Engineer: The target is flavodoxin from Corynebacterium: MKALILHESYFGNTKTVAESIAAGISDRGVTTLVTPIADAPDELPEDLDILILGAPTHDRKLPSAASRDKAVAAGGAPTSRGVADWLDQAELPEHLYIAVFDTSTGKNWLSGSAAKRMAKLLGQRKPPLKPILKTFLVSGNEGPLADGELDAARTWGRLLAADARQKHLQNQ

The starting nanobody, numbered sequentially along its chain, is: EVQLVESGGGQVETGGSLRLSCQASGSISSLYFVAWFRQRPGKEREFVATITIEDGSTTYGSSVKGRFTISRDNAKSTVYLQMNSLKPEDTAVYYCYASRNGRQSWGQGTQVTVSS

The two are predicted to dock like this:
Amino acid sequence: MKALILHESYFGNTKTVAESIAAGISDRGVTTLVTPIADAPDELPEDLDILILGAPTHDRKLPSAASRDKAVAAGGAPTSRGVADWLDQAELPEHLYIAVFDTSTGKNWLSGSAAKRMAKLLGQRKPPLKPILKTFLVSGNEGPLADGELDAARTWGRLLAADARQKHLQNQ
Amino acid sequence: EVQLVESGGGQVETGGSLRLSCQASGSISSLYFVAWFRQRPGKEREFVATITIEDGSTTYGSSVKGRFTISRDNAKSTVYLQMNSLKPEDTAVYYCYASRNGRQSWGQGTQVTVSS
Repeated sequence: MKALILHESYFGNTKTVAESIAAGISDRGVTTLVTPIADAPDELPEDLDILILGAPTHDRKLPSAASRDKAVAAGGAPTSRGVADWLDQAELPEHLYIAVFDTSTGKNWLSGSAAKRMAKLLGQRKPPLKPILKTFLVSGNEGPLADGELDAARTWGRLLAADARQKHLQNQ
Repeated sequence: EVQLVESGGGQVETGGSLRLSCQASGSISSLYFVAWFRQRPGKEREFVATITIEDGSTTYGSSVKGRFTISRDNAKSTVYLQMNSLKPEDTAVYYCYASRNGRQSWGQGTQVTVSS
């Protein structure tokens, strides 16, 4: 089985969570690649089993051109495109196991998140795709990650790999 | 798309100073911000400083705060990076970065070399 994790990260928190999820997936013997969204392929490999998308929550949603500019103005790493831009162009196989995550202050879960926005975009596709979602907490917009979040990310990676393997066996 | 041209790089002794310039095509008043990044040998590009064009507010990377000063001259469409108390660790290619209407632009870079 093969996994790809695509991340949009301005201060390194989303990237760090992506790397910890990847470690958890690798704990289950699944080959895993972590790639910045700017370097993501427009066409996924046909032998890909697991896709994971990660982005920070900006203004209760995915980053926009304006919010990316604000992040870079505060010292964040620039990116040539975001997860929303990639999803608009990407072709996703219907058998793909999909999960999404965001990094957020998490002060009000009813207020929206990047993960919820990604799930909505995936659900609007034809055929619709329903991802598994998770939010990881940061102490502020620039981090750091809240205590225990890296361990939670690794644990989540192990769970995703196990669930994907079970679904892969059912589809054979 | 905004075009950016850096200048002012060179070789300087430890403790010395340099001033980098970034000249932008057109007026910088249409930009949200201008930033400096650097790439040290064998490292990823890292944030150095930014100036928000509208209000002149500035942000600095922790390794350069107190030593470097970013400023602007709107009439010349130019942003400056004054680098004081230079250290060998400041040796890098320095890049100017800006965004206009969501379109991102990088300069070609200017080399700064700080000798022991």

Analyst: All structures and outcomes here are computed predictions, not measurements.

Engineer: The first mutant carries Tyr32→Asn in CDR1 and Gln104→Gly in CDR3. What do the original residues touch?

Analyst: Tyr32 rests against the target's Asp69 and Lys70, and Gln104 hydrogen-bonds to the target's Thr79 backbone. The mutant underperforms in silico, with no reliable binding arrangement. Losing the ring, the hydrogen bond or both could be responsible.

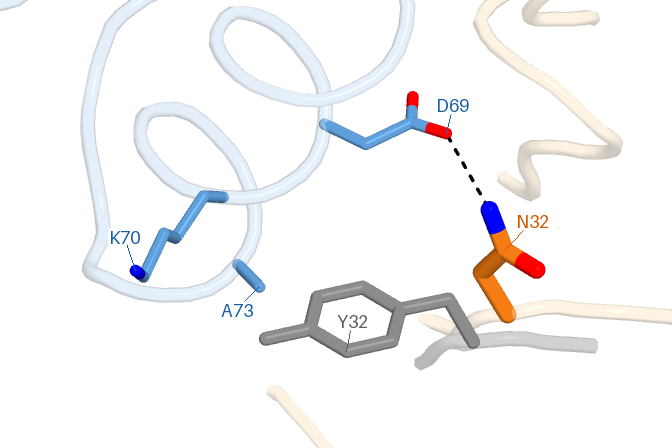
Tyr32→Asn near Asp69, Lys70 and Ala73, with the old side chain gray, the new one orange and target residues blue. Only one of the repeated predictions is pictured each time, with dashes for its possible hydrogen bonds; the description keeps to bonds found in a majority of the models.

Engineer: What about Tyr97→Asp with Ser99→Asp, in CDR3?

Analyst: Tyr97 covers the target's Val72 and Pro78, while Ser99 hydrogen-bonds to its Asp69. The pair is expected to hurt, and the complex becomes uncertain. Carboxylates probably suit neither a nonpolar patch nor an acidic neighbor.

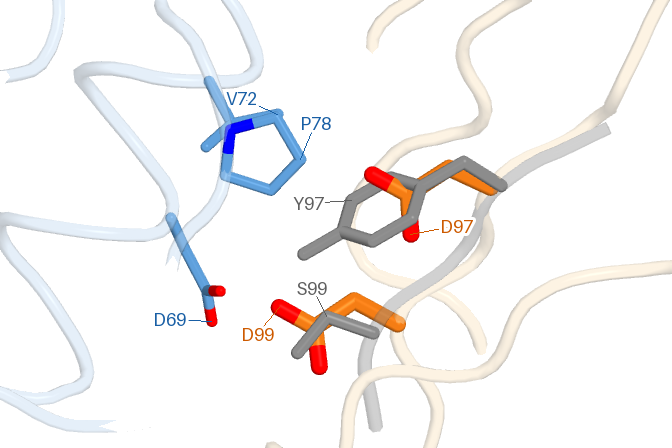
Tyr97→Asp and Ser99→Asp laid onto the parent's pose, with target Asp69, Val72 and Pro78.

Engineer: And Phe33→Leu, in CDR1?

Analyst: Phe33 lies against Asp69, Val72 and Ala73 on a target helix. Predicted affinity is much higher, so this becomes the parent sequence. Leucine keeps those partners. Elsewhere, the binder's Thr59 gains a hydrogen bond to the Ala73 backbone and its Gly102 backbone gains one to Asp69, although Tyr32 loses Lys70 and framework Phe37 loses Val72. The smaller side chain may let the surrounding loops settle against the helix.

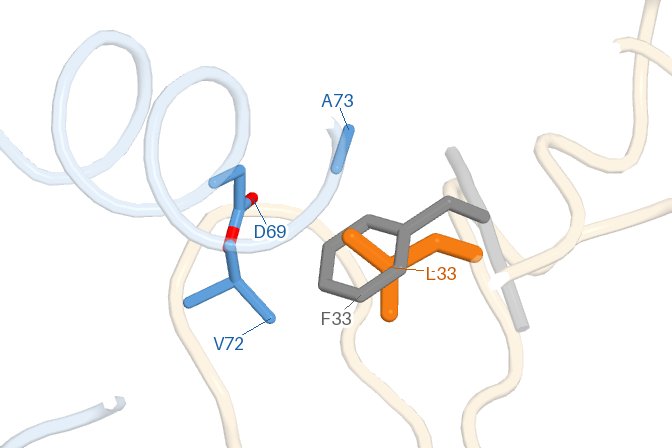
Phe33→Leu beside target Asp69, Val72 and Ala73.

Engineer: What does Thr52→Val with Tyr97→Phe do?

Analyst: Thr52, in CDR2, only grazes the target's Ala73, and Tyr97 covers Val72 and Pro78. The pair is predicted to be neutral, so the parent stays. Both new residues keep those contacts, and the binder's Asn101 backbone gains a hydrogen bond to Asp69. Neither lost hydroxyl seems essential.

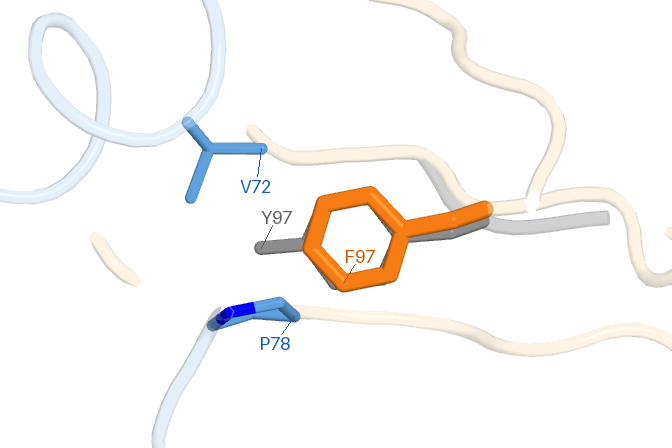
Tyr97→Phe with target Val72 and Pro78.

Engineer: Take Tyr32→Ile together with Ser99→Lys.

Analyst: Both originals meet the target's Asp69, Tyr32 by packing and Ser99 by a hydrogen bond. The calculation strongly disfavors this mutant and yields no dependable complex. Lysine could complement Asp69 in charge but may be too long here, and the missing ring may also matter.

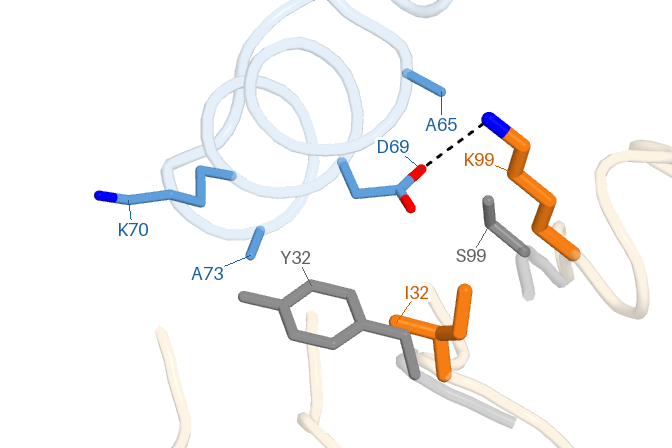
Tyr32→Ile and Ser99→Lys near target Ala65, Asp69, Lys70 and Ala73.

Engineer: How about Thr52→Ile with Asn101→Gly?

Analyst: Thr52 brushes the target's Ala73, and Asn101, in CDR3, lightly touches its Ala65 and Asp69. Predicted affinity is lower. Ile52 still skims Ala73, while Gly101 keeps only a faint contact with Asp69. Glycine might loosen the loop, but such small contact changes explain little.

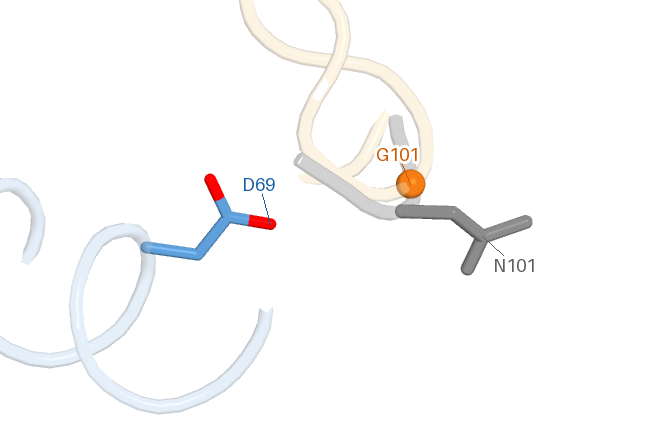
Asn101→Gly beside target Asp69.

Engineer: Suppose Thr50→Ile, in CDR2, accompanies Tyr97→Phe.

Analyst: Thr50 sits against the target's Ala73, and Tyr97 against Val72 and Pro78. This is predicted to be severely deleterious, leaving the binder's placement unresolved. Phe97 is tolerated alongside Val52, so suspicion falls on Ile50, which may crowd the helix.

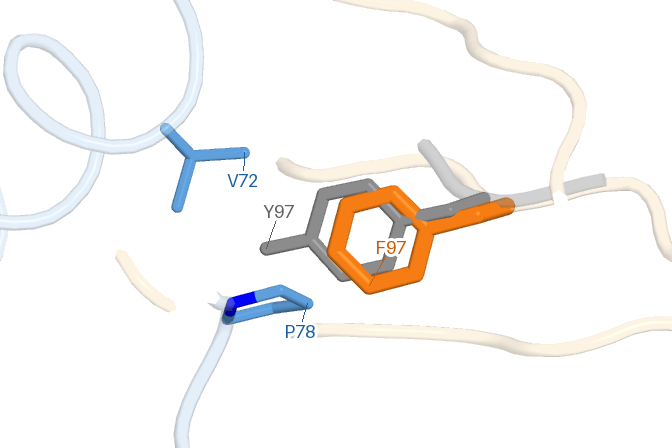
Tyr97→Phe near target Val72 and Pro78.

Engineer: What happens with Thr59→Ser, in CDR2?

Analyst: Thr59 hydrogen-bonds to the target's Ala73 backbone and leans on Ala74. The replacement underperforms in silico. Serine loses the bond and only brushes both alanines. Threonine's methyl group probably provides packing and steadies the hydroxyl.

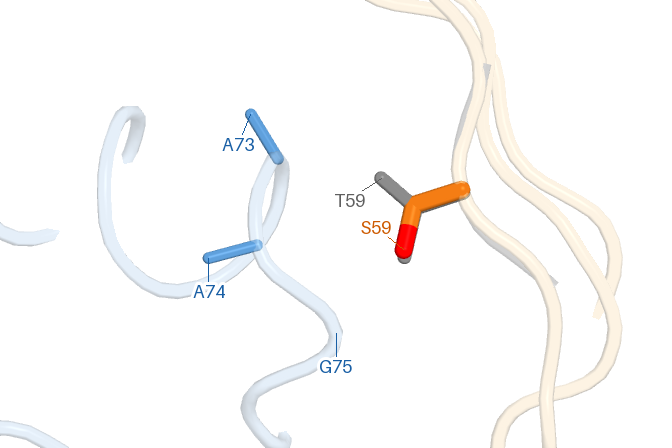
Thr59→Ser beside target Ala73, Ala74 and Gly75.

Engineer: And Thr52→Val alone?

Analyst: Thr52 has just its glancing contact with the target's Ala73. Predicted affinity is essentially unchanged, and the parent stays. Valine touches Ala73 equally lightly, suggesting that this peripheral position accepts either chemistry at that size.

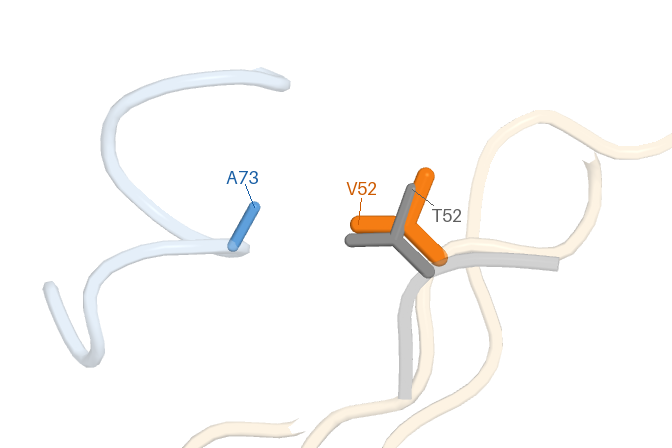
Thr52→Val beside target Ala73.

Engineer: What about Tyr97→Lys with Ser99→Thr?

Analyst: These replace the ring over the target's Val72 and Pro78 and the serine bonded to its Asp69. The pair is disfavored by the calculation. The binder adopts a different pose, with Lys97 forming a salt bridge to the target's Glu142 and Thr99 grazing its Phe11. That charge pairing apparently cannot make up for the original contacts.

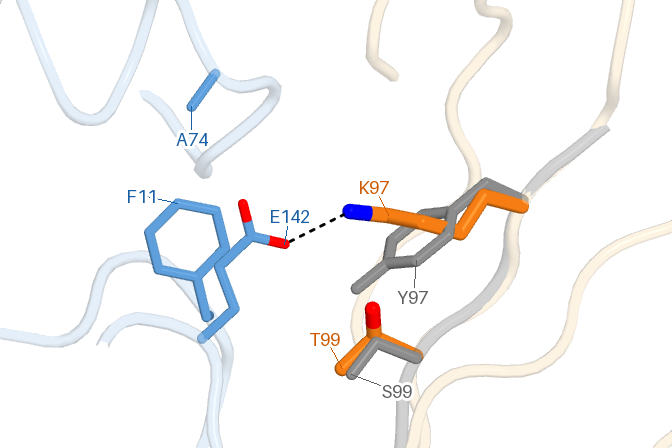
Tyr97→Lys and Ser99→Thr with target Phe11, Ala74 and Glu142, the old binder laid onto the new pose.

Engineer: How does Thr50→Ser with Thr59→Val fare?

Analyst: Thr50 contacts the target's Ala73, while Thr59 bonds to that residue's backbone and touches Ala74. The mutant outperforms in silico and becomes the parent sequence. Ser50 keeps its packing and now supplies the hydrogen bond to Ala73, and Val59 still meets Ala74. The binder's Tyr32 regains Lys70, Phe37 regains Val72, and the Asn101 backbone bonds to Asp69. A smaller residue at 50 may allow a closer fit, though neither replacement is isolated.

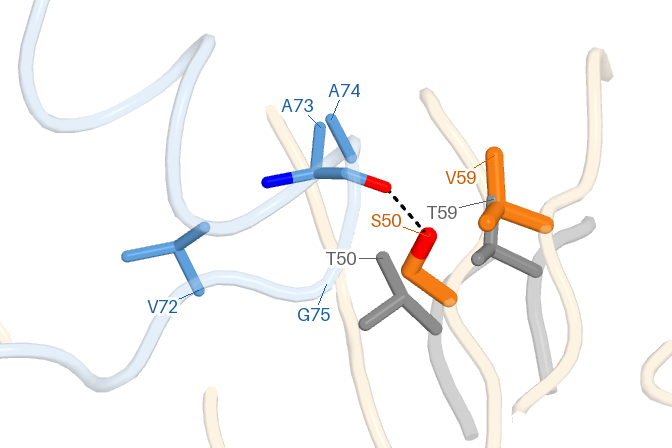
Thr50→Ser and Thr59→Val with target Val72, Ala73, Ala74 and Gly75.

Engineer: And Asn101→Ile?

Analyst: Asn101 now hydrogen-bonds to the target's Asp69 through its backbone. The replacement is expected to hurt badly. Isoleucine loses that bond and only skims Asp69, and Tyr32 loses Lys70 again. Since the bond comes from the backbone, the likely cause is altered loop shape, which could also apply to glycine here.

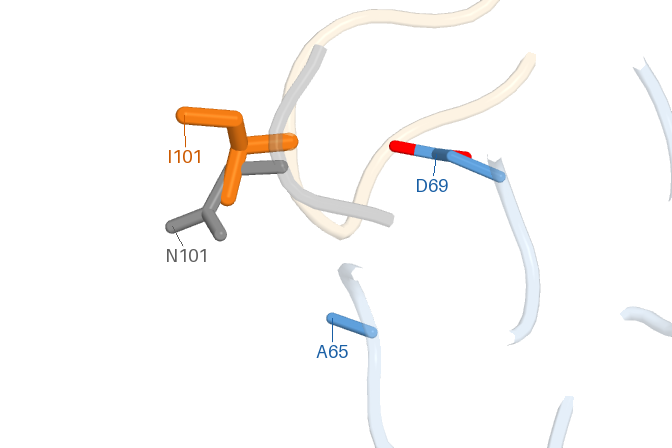
Asn101→Ile near target Ala65 and Asp69.

Engineer: Consider Ser50→Met with Gly102→Val, the latter in CDR3.

Analyst: Ser50 bonds to the target's Ala73 backbone, and the Gly102 backbone bonds to its Asp69. Predicted affinity is far lower, and no trustworthy pose emerges. Both replacements add bulk close to the helix, so either could obstruct it.

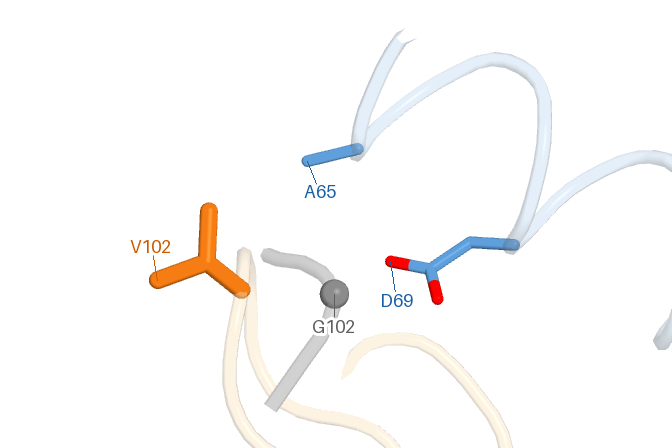
Gly102→Val laid onto the parent's pose, with target Ala65 and Asp69.

Engineer: What of Val59→Thr with Gly102→Ala?

Analyst: Val59 rests on the target's Ala74, and Gly102 makes its backbone bond to Asp69. The pair is predicted to be beneficial and becomes the parent sequence. Thr59 keeps Ala74 and recovers its hydrogen bond to Ala73. Ala102 retains the Asp69 bond and adds packing against the target's Ala65 and Arg68, although Leu33 loses Val72 and Ala73. The restored hydroxyl, the added methyl or both may account for the gain.

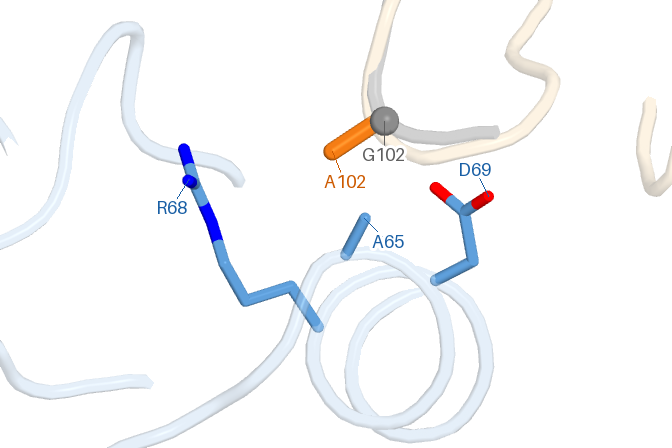
Gly102→Ala with target Ala65, Arg68 and Asp69.

Engineer: And Ser99→Tyr?

Analyst: Ser99 still hydrogen-bonds to the target's Asp69. The replacement is heavily disfavored by the calculation, with no credible docking. Tyrosine also has a hydroxyl, but its ring probably cannot fit where serine does.

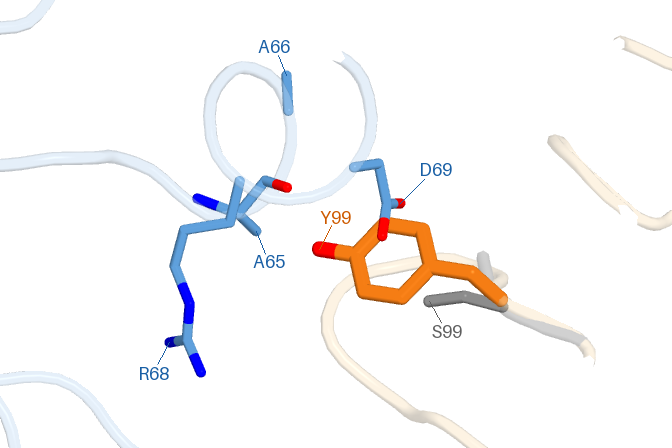
Ser99→Tyr laid onto the parent's pose, with target Ala65, Ala66, Arg68 and Asp69.

Engineer: Which design is best overall?

Analyst: The one carrying Phe33→Leu, Thr50→Ser and Gly102→Ala, with threonine back at 59. It far outperforms the start in silico, and its interface is confidently predicted: EVQLVESGGGQVETGGSLRLSCQASGSISSLYLVAWFRQRPGKEREFVASITIEDGSTTYGSSVKGRFTISRDNAKSTVYLQMNSLKPEDTAVYYCYASRNARQSWGQGTQVTVSS

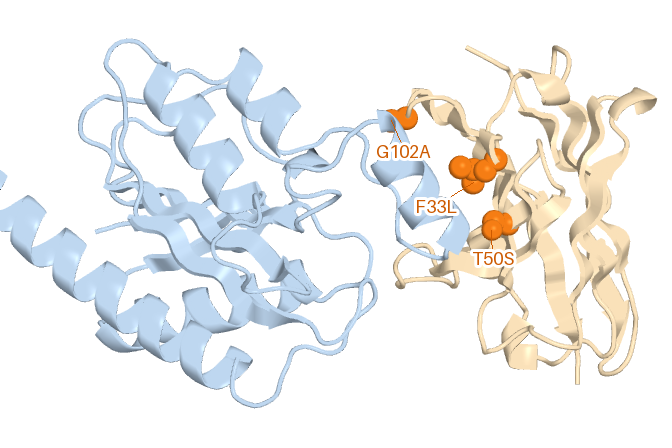
The final complex, with the target pale blue, the binder pale orange and side chains that differ from the start as orange spheres.

Engineer: So what does this target want from a binder?

Analyst: The predictions favor small residues close to the target's helix and aromatics around it. The target's Asp69 takes hydrogen bonds from the binder's Ser99 and the backbones of Asn101 and Ala102, with Leu33 and Tyr32 alongside. The Ala73 backbone suits the short hydroxyl side chains of Ser50 and Thr59, and position 59 appears to want a branched residue against Ala74.

The target's Val72, Gly75 and Pro78 are met by the binder's aromatic Phe37, Phe47, Trp106 and Tyr97, where phenylalanine also seems acceptable. Gln104 holds the Thr79 backbone, and position 52 tolerates valine.

The predictions argue against tyrosine at 99, isoleucine at 101 and serine at 59. Less certainly, because the evidence comes from paired replacements, they discourage charge at 97 or 99, bulk at 50, anything larger than alanine at 102, and removing the ring at 32.